User: The target is the J domain of the DnaJ homolog dnj-2 from Caenorhabditis elegans: NCYDVLEVNREEFDKQKLAKAYRALARKHHPDRVKNKEEKLLAEERFRVIATAYETLKDDEAKTNYDYYL

The starting binder is a nanobody: EVQLLESGGGLVQPGGSLRLSCAASGFTFDDYSMSWVRQAPGKGPEWVSGIYPMTDITYYARSVKGRFTISRDNSKNTLYLQMNSLRAEDTAVYYCARVRYFAHGGRFQQRLDYRGQGTLVTVSS

The predicted pose of the binder on its target:
């Protein structure tokens, strides 16, 4: 789920902690870190998942809808 | 009020280069995904390139990868598209867009929140 992807606590949710976690993951999983074409494609997909999780949880409306079905 | 204003379009020969700009206002520029979308005459919109929030991580349509480079300058609230090795098929109106990606029901979805008026790029001899 999005909280697991970003490694943040749902019960102690805080937008500042969310942004910090996202930036840390962006540094760690940056697709430019990989040379192999196949591994780079996997890294690009992994980061798309990370970025989508961030955008889902940072927006109040999207987060409310996401949490409802979780 | 969110405003997006594209510029830099024009007439260029095949093999040439252009740099498009998009001046953004009315929102925290660094915190949103931004994209370029183009529409050729008589065709539907085609997504070209995007850049993720708060990072320099970019992504491209297969048709432009290796030729186009998206970037942004957060101090100027400006999105750029550097277009190299232009082809006739790149002729289109290019739009700057603010995009949201979100998970819903286990699926990734996207929505274009806002789009500018566009800037025309014509690649012709």
């Amino acid at each position: 789920n999005c909280y697991d992807v970003l490694e943040v606590n749902r019960e102690e949710f805080d937008k500042q902690k969310l942004a910090k976690a996202y930036r840390a993951l962006a540094r760690k999983h940056h697709p430019d870190r990989v040379k192999n074409k196949e591994e780079k494609l996997l890294a690009e997909e992994r980061f798309r998942v990370i970025a989508t999780a961030y955008e889902t949880l940072k927006d109040d409306e999207a987060k409310t809808n996401y949490d409802y079905y979780l | 009020e969110v405003q997006l204003l594209e510029s830099g379009g024009g007439l260029v020969q095949p093999g040439g280069s252009l740099r498009l700009s998009c001046a953004a206002s009315g929102f925290t520029f660094d915190d949103y995904s931004m994209s370029w979308v183009r529409q050729a005459p008589g065709k539907g919109p085609e997504w070209v390139s995007g850049i993720y929030p708060m990072t320099d991580i970019t992504y491209y349509a297969r048709s432009v990868k290796g030729r186009f480079t998206i970037s942004r300058d957060n101090s100027k609230n400006t999105l750029y598209l550097q277009m190299n090795s232009l082809r006739a098929e790149d002729t289109a109106v290019y739009y700057c867009a603010r995009v949201r990606y979100f998970a819903h029901g286990g699926r990734f979805q996207q929505r274009l929140d806002y789009r500018g008026q566009g800037t025309l790029v014509t690649v012709s001899s």

How does it sit?

Model: All structures and outcomes here are model predictions, so experiments might disagree. Numbering is sequential along each chain, with no antibody scheme.

The binder's CDR2 lies against target residues including Y22, H30, F47 and Y54. Its CDR1 makes polar contacts with target Y54, E55 and K58, while CDR3 stretches along the target from R48 to Y69.

User: Binder P53 touches target Y22, Y54 and E55, and binder D56 hydrogen-bonds to target H30. Should I worry that P53W with D56L might wreck binding?

Model: Yes, binding is predicted to worsen sharply, and no reliable pose emerges. Tryptophan may crowd the loop, and leucine's side chain cannot hydrogen-bond, but neither can be blamed alone. The starting design remains the current lead.

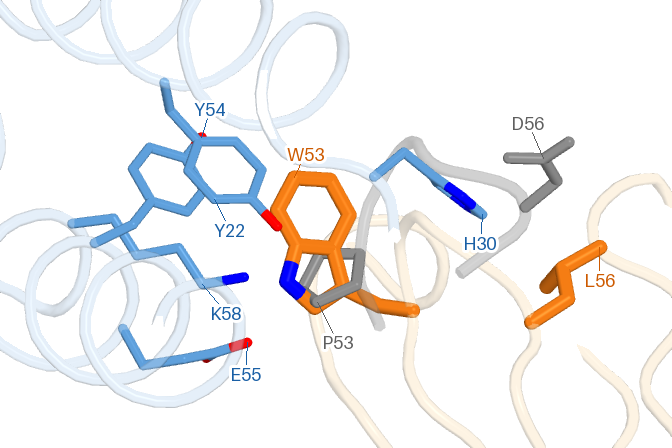
P53W and D56L near target Y22, H30 and Y54, with old side chains gray, new ones orange and target residues blue. Each close-up shows one of several predicted models, with close polar atoms joined by dashes; the description keeps to bonds found in a majority of the models.

User: Binder S33 hydrogen-bonds to target E55, and binder F108 rests against target R48, V49 and T52. Does combining S33Y and F108Y with P53M, at that same proline, outperform the current lead?

Model: No, they are predicted to perform alike, so none is kept. Y33 only grazes the target, M53 makes no lasting contact, and Y108 touches target T52. Neighboring CDR2 residues trade old contacts for new ones, which may compensate.

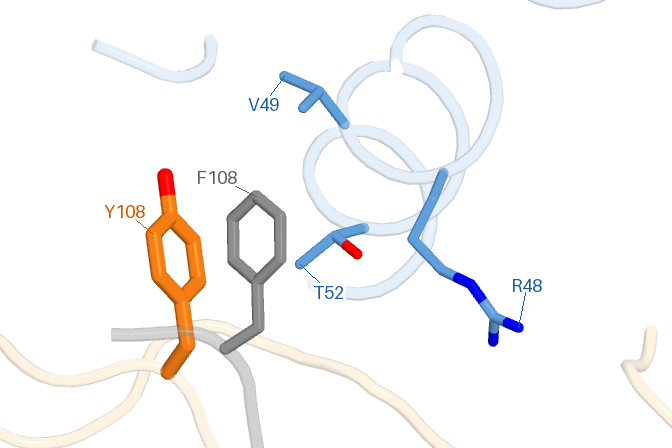
F108Y beside target R48, V49 and T52.

User: Binder Y52 sits against target F47 and A51. Does Y52I lose affinity?

Model: Yes, predicted affinity falls steeply, so tyrosine stays. There is no trustworthy pose to inspect, but a shorter, branched side chain probably cannot replace the broad ring on this nonpolar patch.

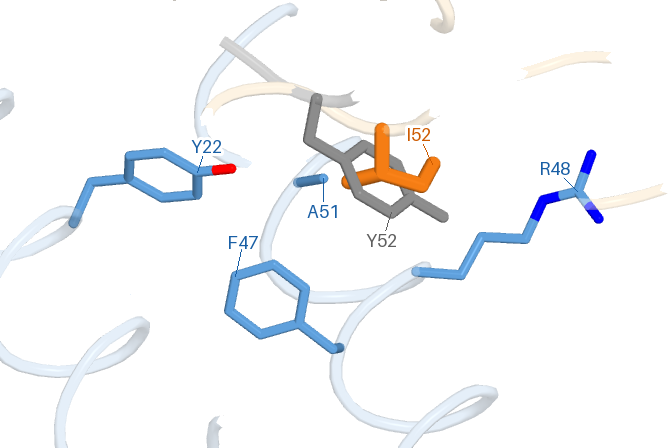
Y52I with target Y22, F47, R48 and A51.

User: Binder M54 touches target A19, Y22 and Y54, while binder G105 has no stable contact. Is M54L with G105R an improvement?

Model: Yes, a predicted improvement, and both enter the current lead. L54 stays against target Y22 and Y54, and R105 reaches target Y69. The gain could come from less flexible leucine fitting the rings, the added CDR3 contact, or both.

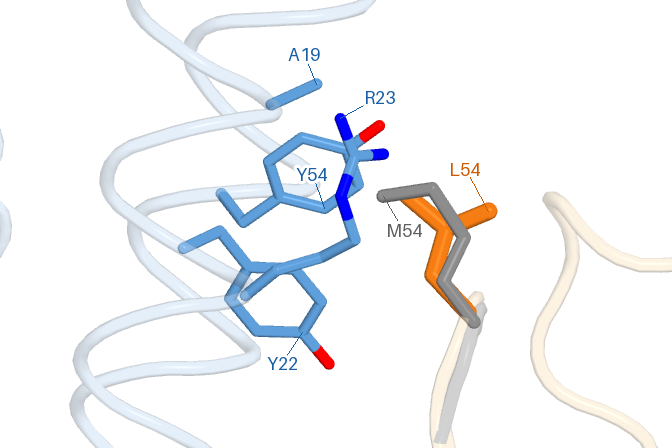
M54L among target A19, Y22, R23 and Y54.

User: Binder F102 leans on target T56. Is F102Y affinity-enhancing, affinity-reducing or neutral?

Model: Neutral in the predictions, so it is dropped. Y102 still meets target T56. Binder R100 gains a salt bridge to target E55 but nears the positive K58, and binder Y101 leaves target T52. These shifts may cancel.

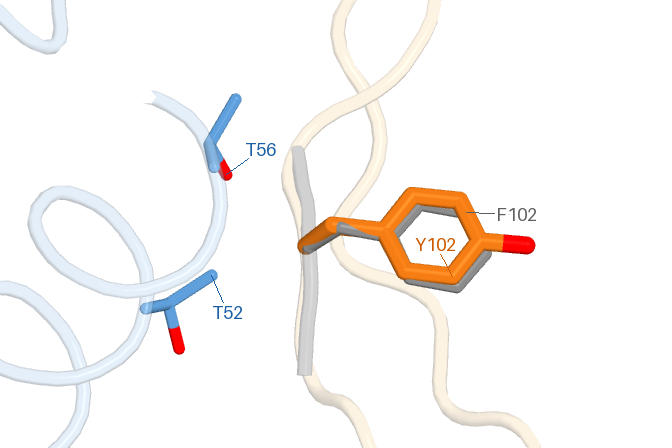
F102Y near target T52 and T56.

User: Binder S33 still hydrogen-bonds to target E55. Is S33R an upgrade?

Model: Yes, a computed upgrade, and it joins the current lead. R33 lies against target E55 and forms a salt bridge, so charge pairing plausibly helps. CDR3 also gains contacts with target N65 while losing some with T56, so the cause may not be purely local.

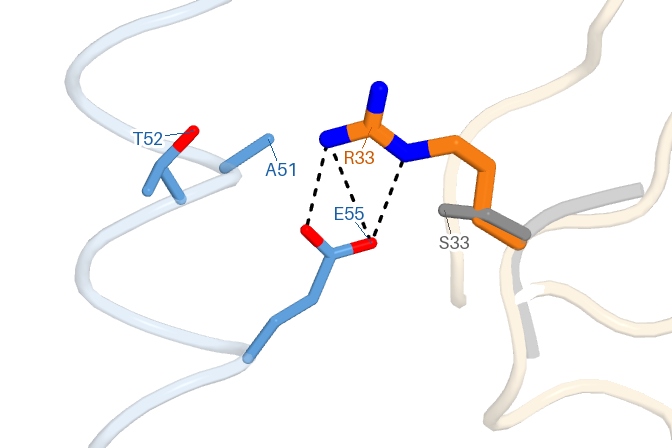
S33R beside target A51, T52 and E55.

User: Binder F108 now touches target C2, T52 and T56. Should I worry about F108D?

Model: No, it seems to leave predicted binding alone, and is not adopted. D108 exchanges that packing for a salt bridge with target R48, apparently an even trade.

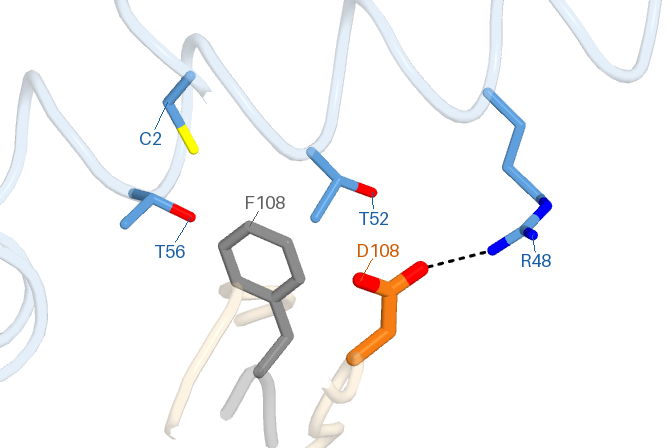
F108D with target C2, R48, T52 and T56.

User: Binder Y101 contacts target T52 and E55, binder A103 contacts target A62 and N65, and F108 sits as before. Do Y101H, A103V and F108M together outperform the current lead?

Model: Yes, they are predicted to outperform it, and all three carry forward. H101 hydrogen-bonds to target E55, V103 meets target N65 and Y66, and M108 lies against target C2, T56 and Y66. The new bond and nonpolar packing may outweigh what binder H104 and R105 lose at target N65 and Y69, though this trial isolates no single substitution.

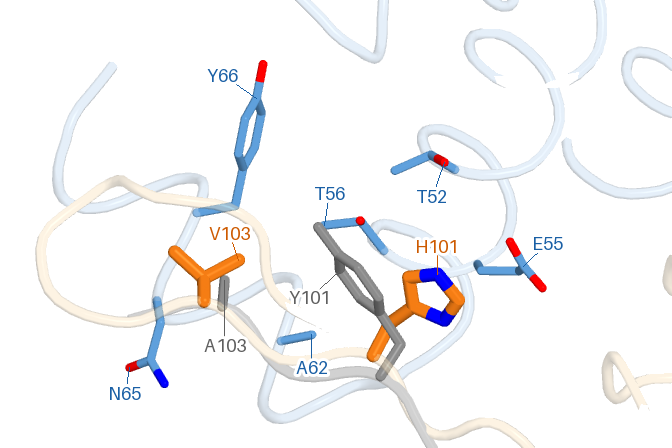
Y101H and A103V near target E55, N65 and Y66.

User: Binder L54 touches target Y22, R23 and Y54, while binder R105 now just brushes target Y69. Does L54W with R105Y lose affinity?

Model: Yes, modelled affinity is lost, so neither is kept. W54 has the same partners, and Y105 has no lasting one. Binder P53 and T55 lose packing against target Y54 and Y22 respectively, suggesting that tryptophan displaces its neighbors, though R105Y may contribute.

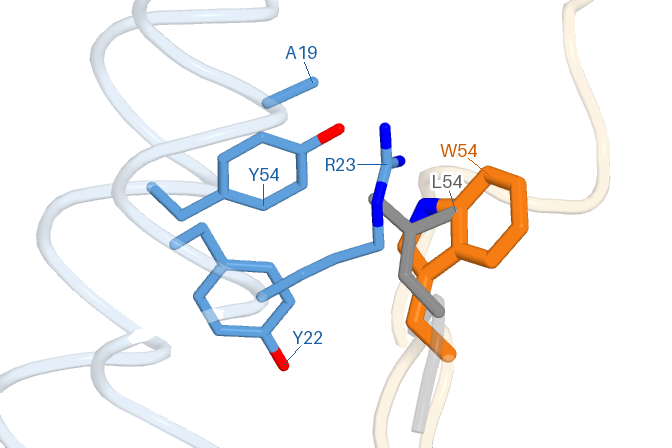
L54W among target A19, Y22, R23 and Y54.

User: Binder F102 now only grazes target A62. Is F102Y an improvement in this setting?

Model: No, predicted binding is neither better nor worse, and F102 stays. Tyrosine makes the same glancing contact, so its hydroxyl probably has little to engage.

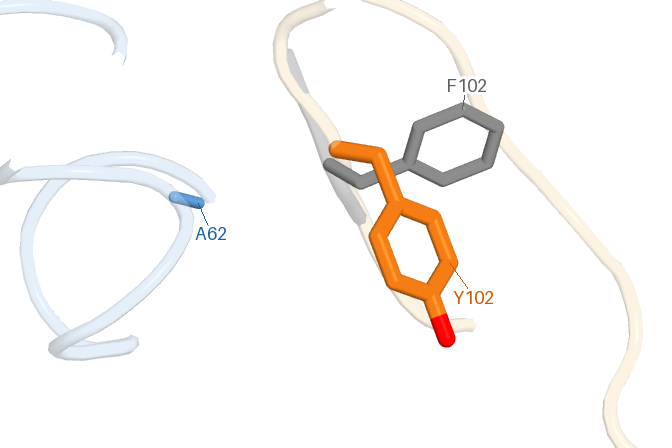
F102Y beside target A62.

User: Binder D31 bonds to target Y54 and K58, P53 meets target Y22, Y54 and E55, and I57 rests on target H30, P31 and F47. How would you classify D31Y, P53N and I57W together?

Model: Strongly affinity-reducing in the predictions, so all are discarded. No dependable pose shows why. Losing the salt bridge to target K58, freeing the proline's backbone and adding bulk are all possible causes.

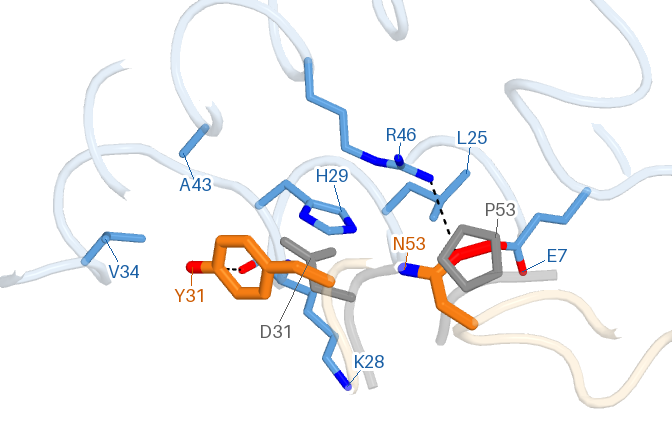
D31Y and P53N, with the old binder laid onto the new pose, near target L25, K28, H29 and R46.

User: Is I57Q alone, at that contact with target H30, P31 and F47, an upgrade?

Model: No, it is a predicted sideways move, and I57 stays. Glutamine hydrogen-bonds to target H30 while still touching P31 and F47, which suggests this spot accepts a polar tip if the packing survives.

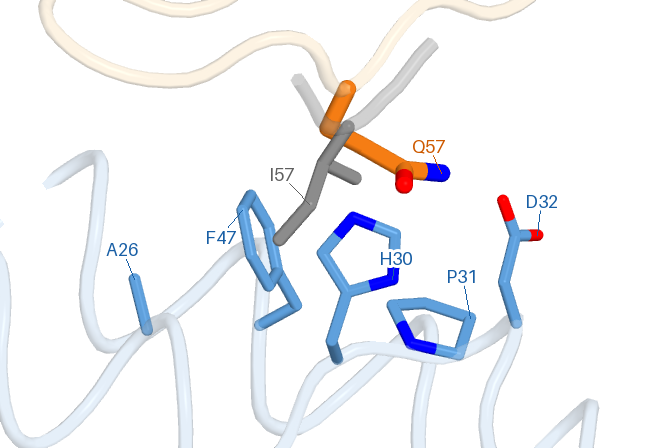
I57Q near target H30, P31 and F47.

User: Binder T55 touches target Y22 and A26, and the backbone of binder P53 hydrogen-bonds to that Y22. Should I worry about P53H with T55V?

Model: Yes, binding is expected to be far worse, so the current lead stands. V55 adds contacts with target R23 and F47, but H53 loses the Y22 bond and meets target K58. Binder D31 also loses its hydrogen bond to target Y54 and its backbone bond with K58. Histidine may intrude on that network, although valine's role is not separated.

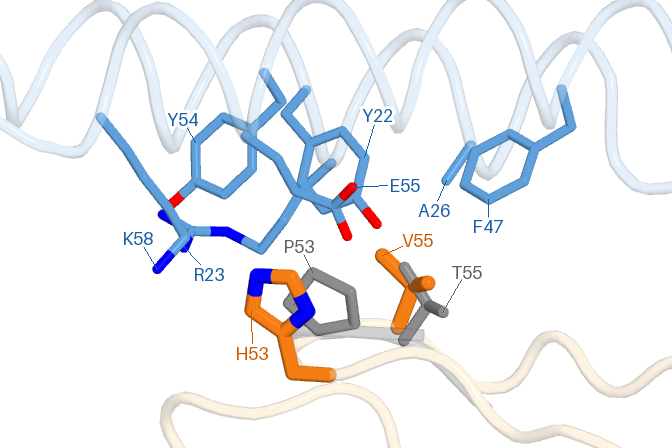
P53H and T55V with target Y22, F47, Y54 and K58.

User: Binder R33 forms a salt bridge with target E55. Does reverting it, R33S, outperform the current lead?

Model: No, they are computed to perform alike, and R33 is retained. Serine hydrogen-bonds to target E55 again, while binder H101 adds a backbone bond to it and touches target T52. Arginine's earlier advantage seems to depend on context, perhaps because the revised CDR3 can compensate.

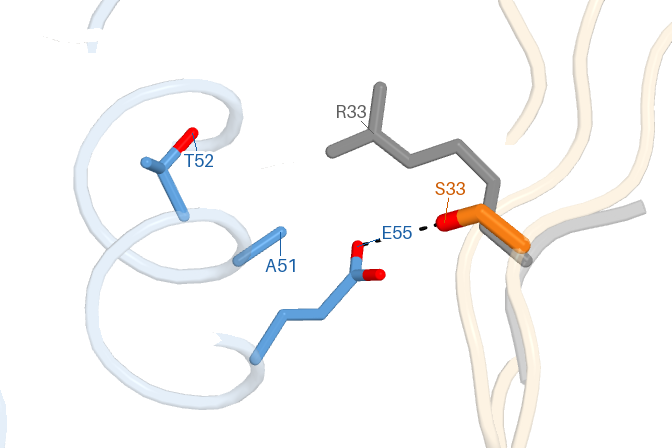
R33S beside target A51, T52 and E55.

User: Binder Y52 still rests on target F47 and A51. Does Y52F lose affinity?

Model: Yes, predicted affinity drops, so it is not kept. F52 retains both contacts and adds target R48, while binder M108 leaves target C2. The hydroxyl appears to matter, but the contacts do not explain how.

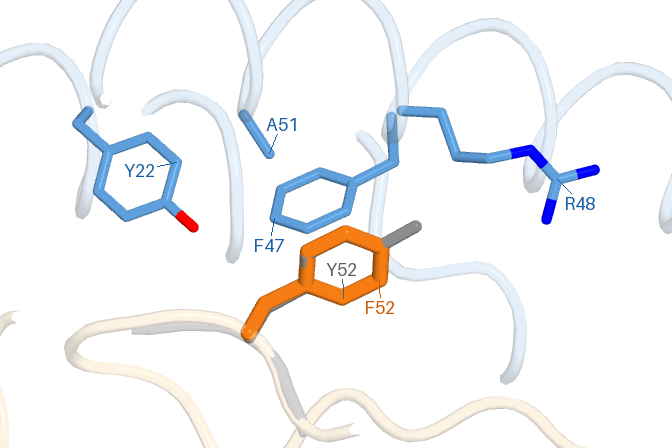
Y52F with target Y22, F47, R48 and A51.

User: Which design is best overall?

Model: The one carrying S33R, M54L, Y101H, A103V, G105R and F108M: EVQLLESGGGLVQPGGSLRLSCAASGFTFDDYRMSWVRQAPGKGPEWVSGIYPLTDITYYARSVKGRFTISRDNSKNTLYLQMNSLRAEDTAVYYCARVRHFVHRGRMQQRLDYRGQGTLVTVSS

It is predicted to bind far better than the start, with moderate confidence in its interface.

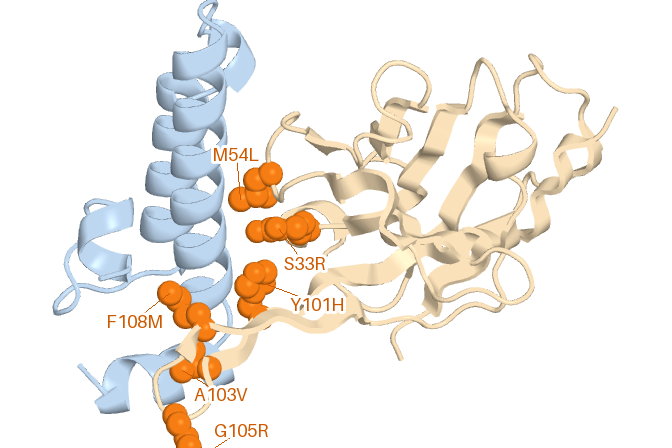
The final complex, target pale blue and binder pale orange, with side chains that differ from the start as orange spheres.

User: What does this target want from a binder?

Model: The predictions favor a CDR2 fitted closely to the target's aromatic Y22, F47 and Y54. On the binder, that means tyrosine at 52, a medium nonpolar residue such as leucine at 54, and isoleucine or glutamine at 57. Proline is the safest choice at 53, though methionine is tolerated in one combination.

Around that core, the favored design pairs binder D31 with target K58 and binder R100 with target D59, though neither pair is tested alone. Target E55 takes polar partners: arginine or serine at binder 33, and histidine at 101. That histidine is favored together with nonpolar V103 and M108, which cover target Y66, although position 108 also tolerates aspartate.

Avoid replacing binder Y52, even with phenylalanine, and be wary of combinations that put tryptophan into CDR2 or disturb the bonds of binder D31.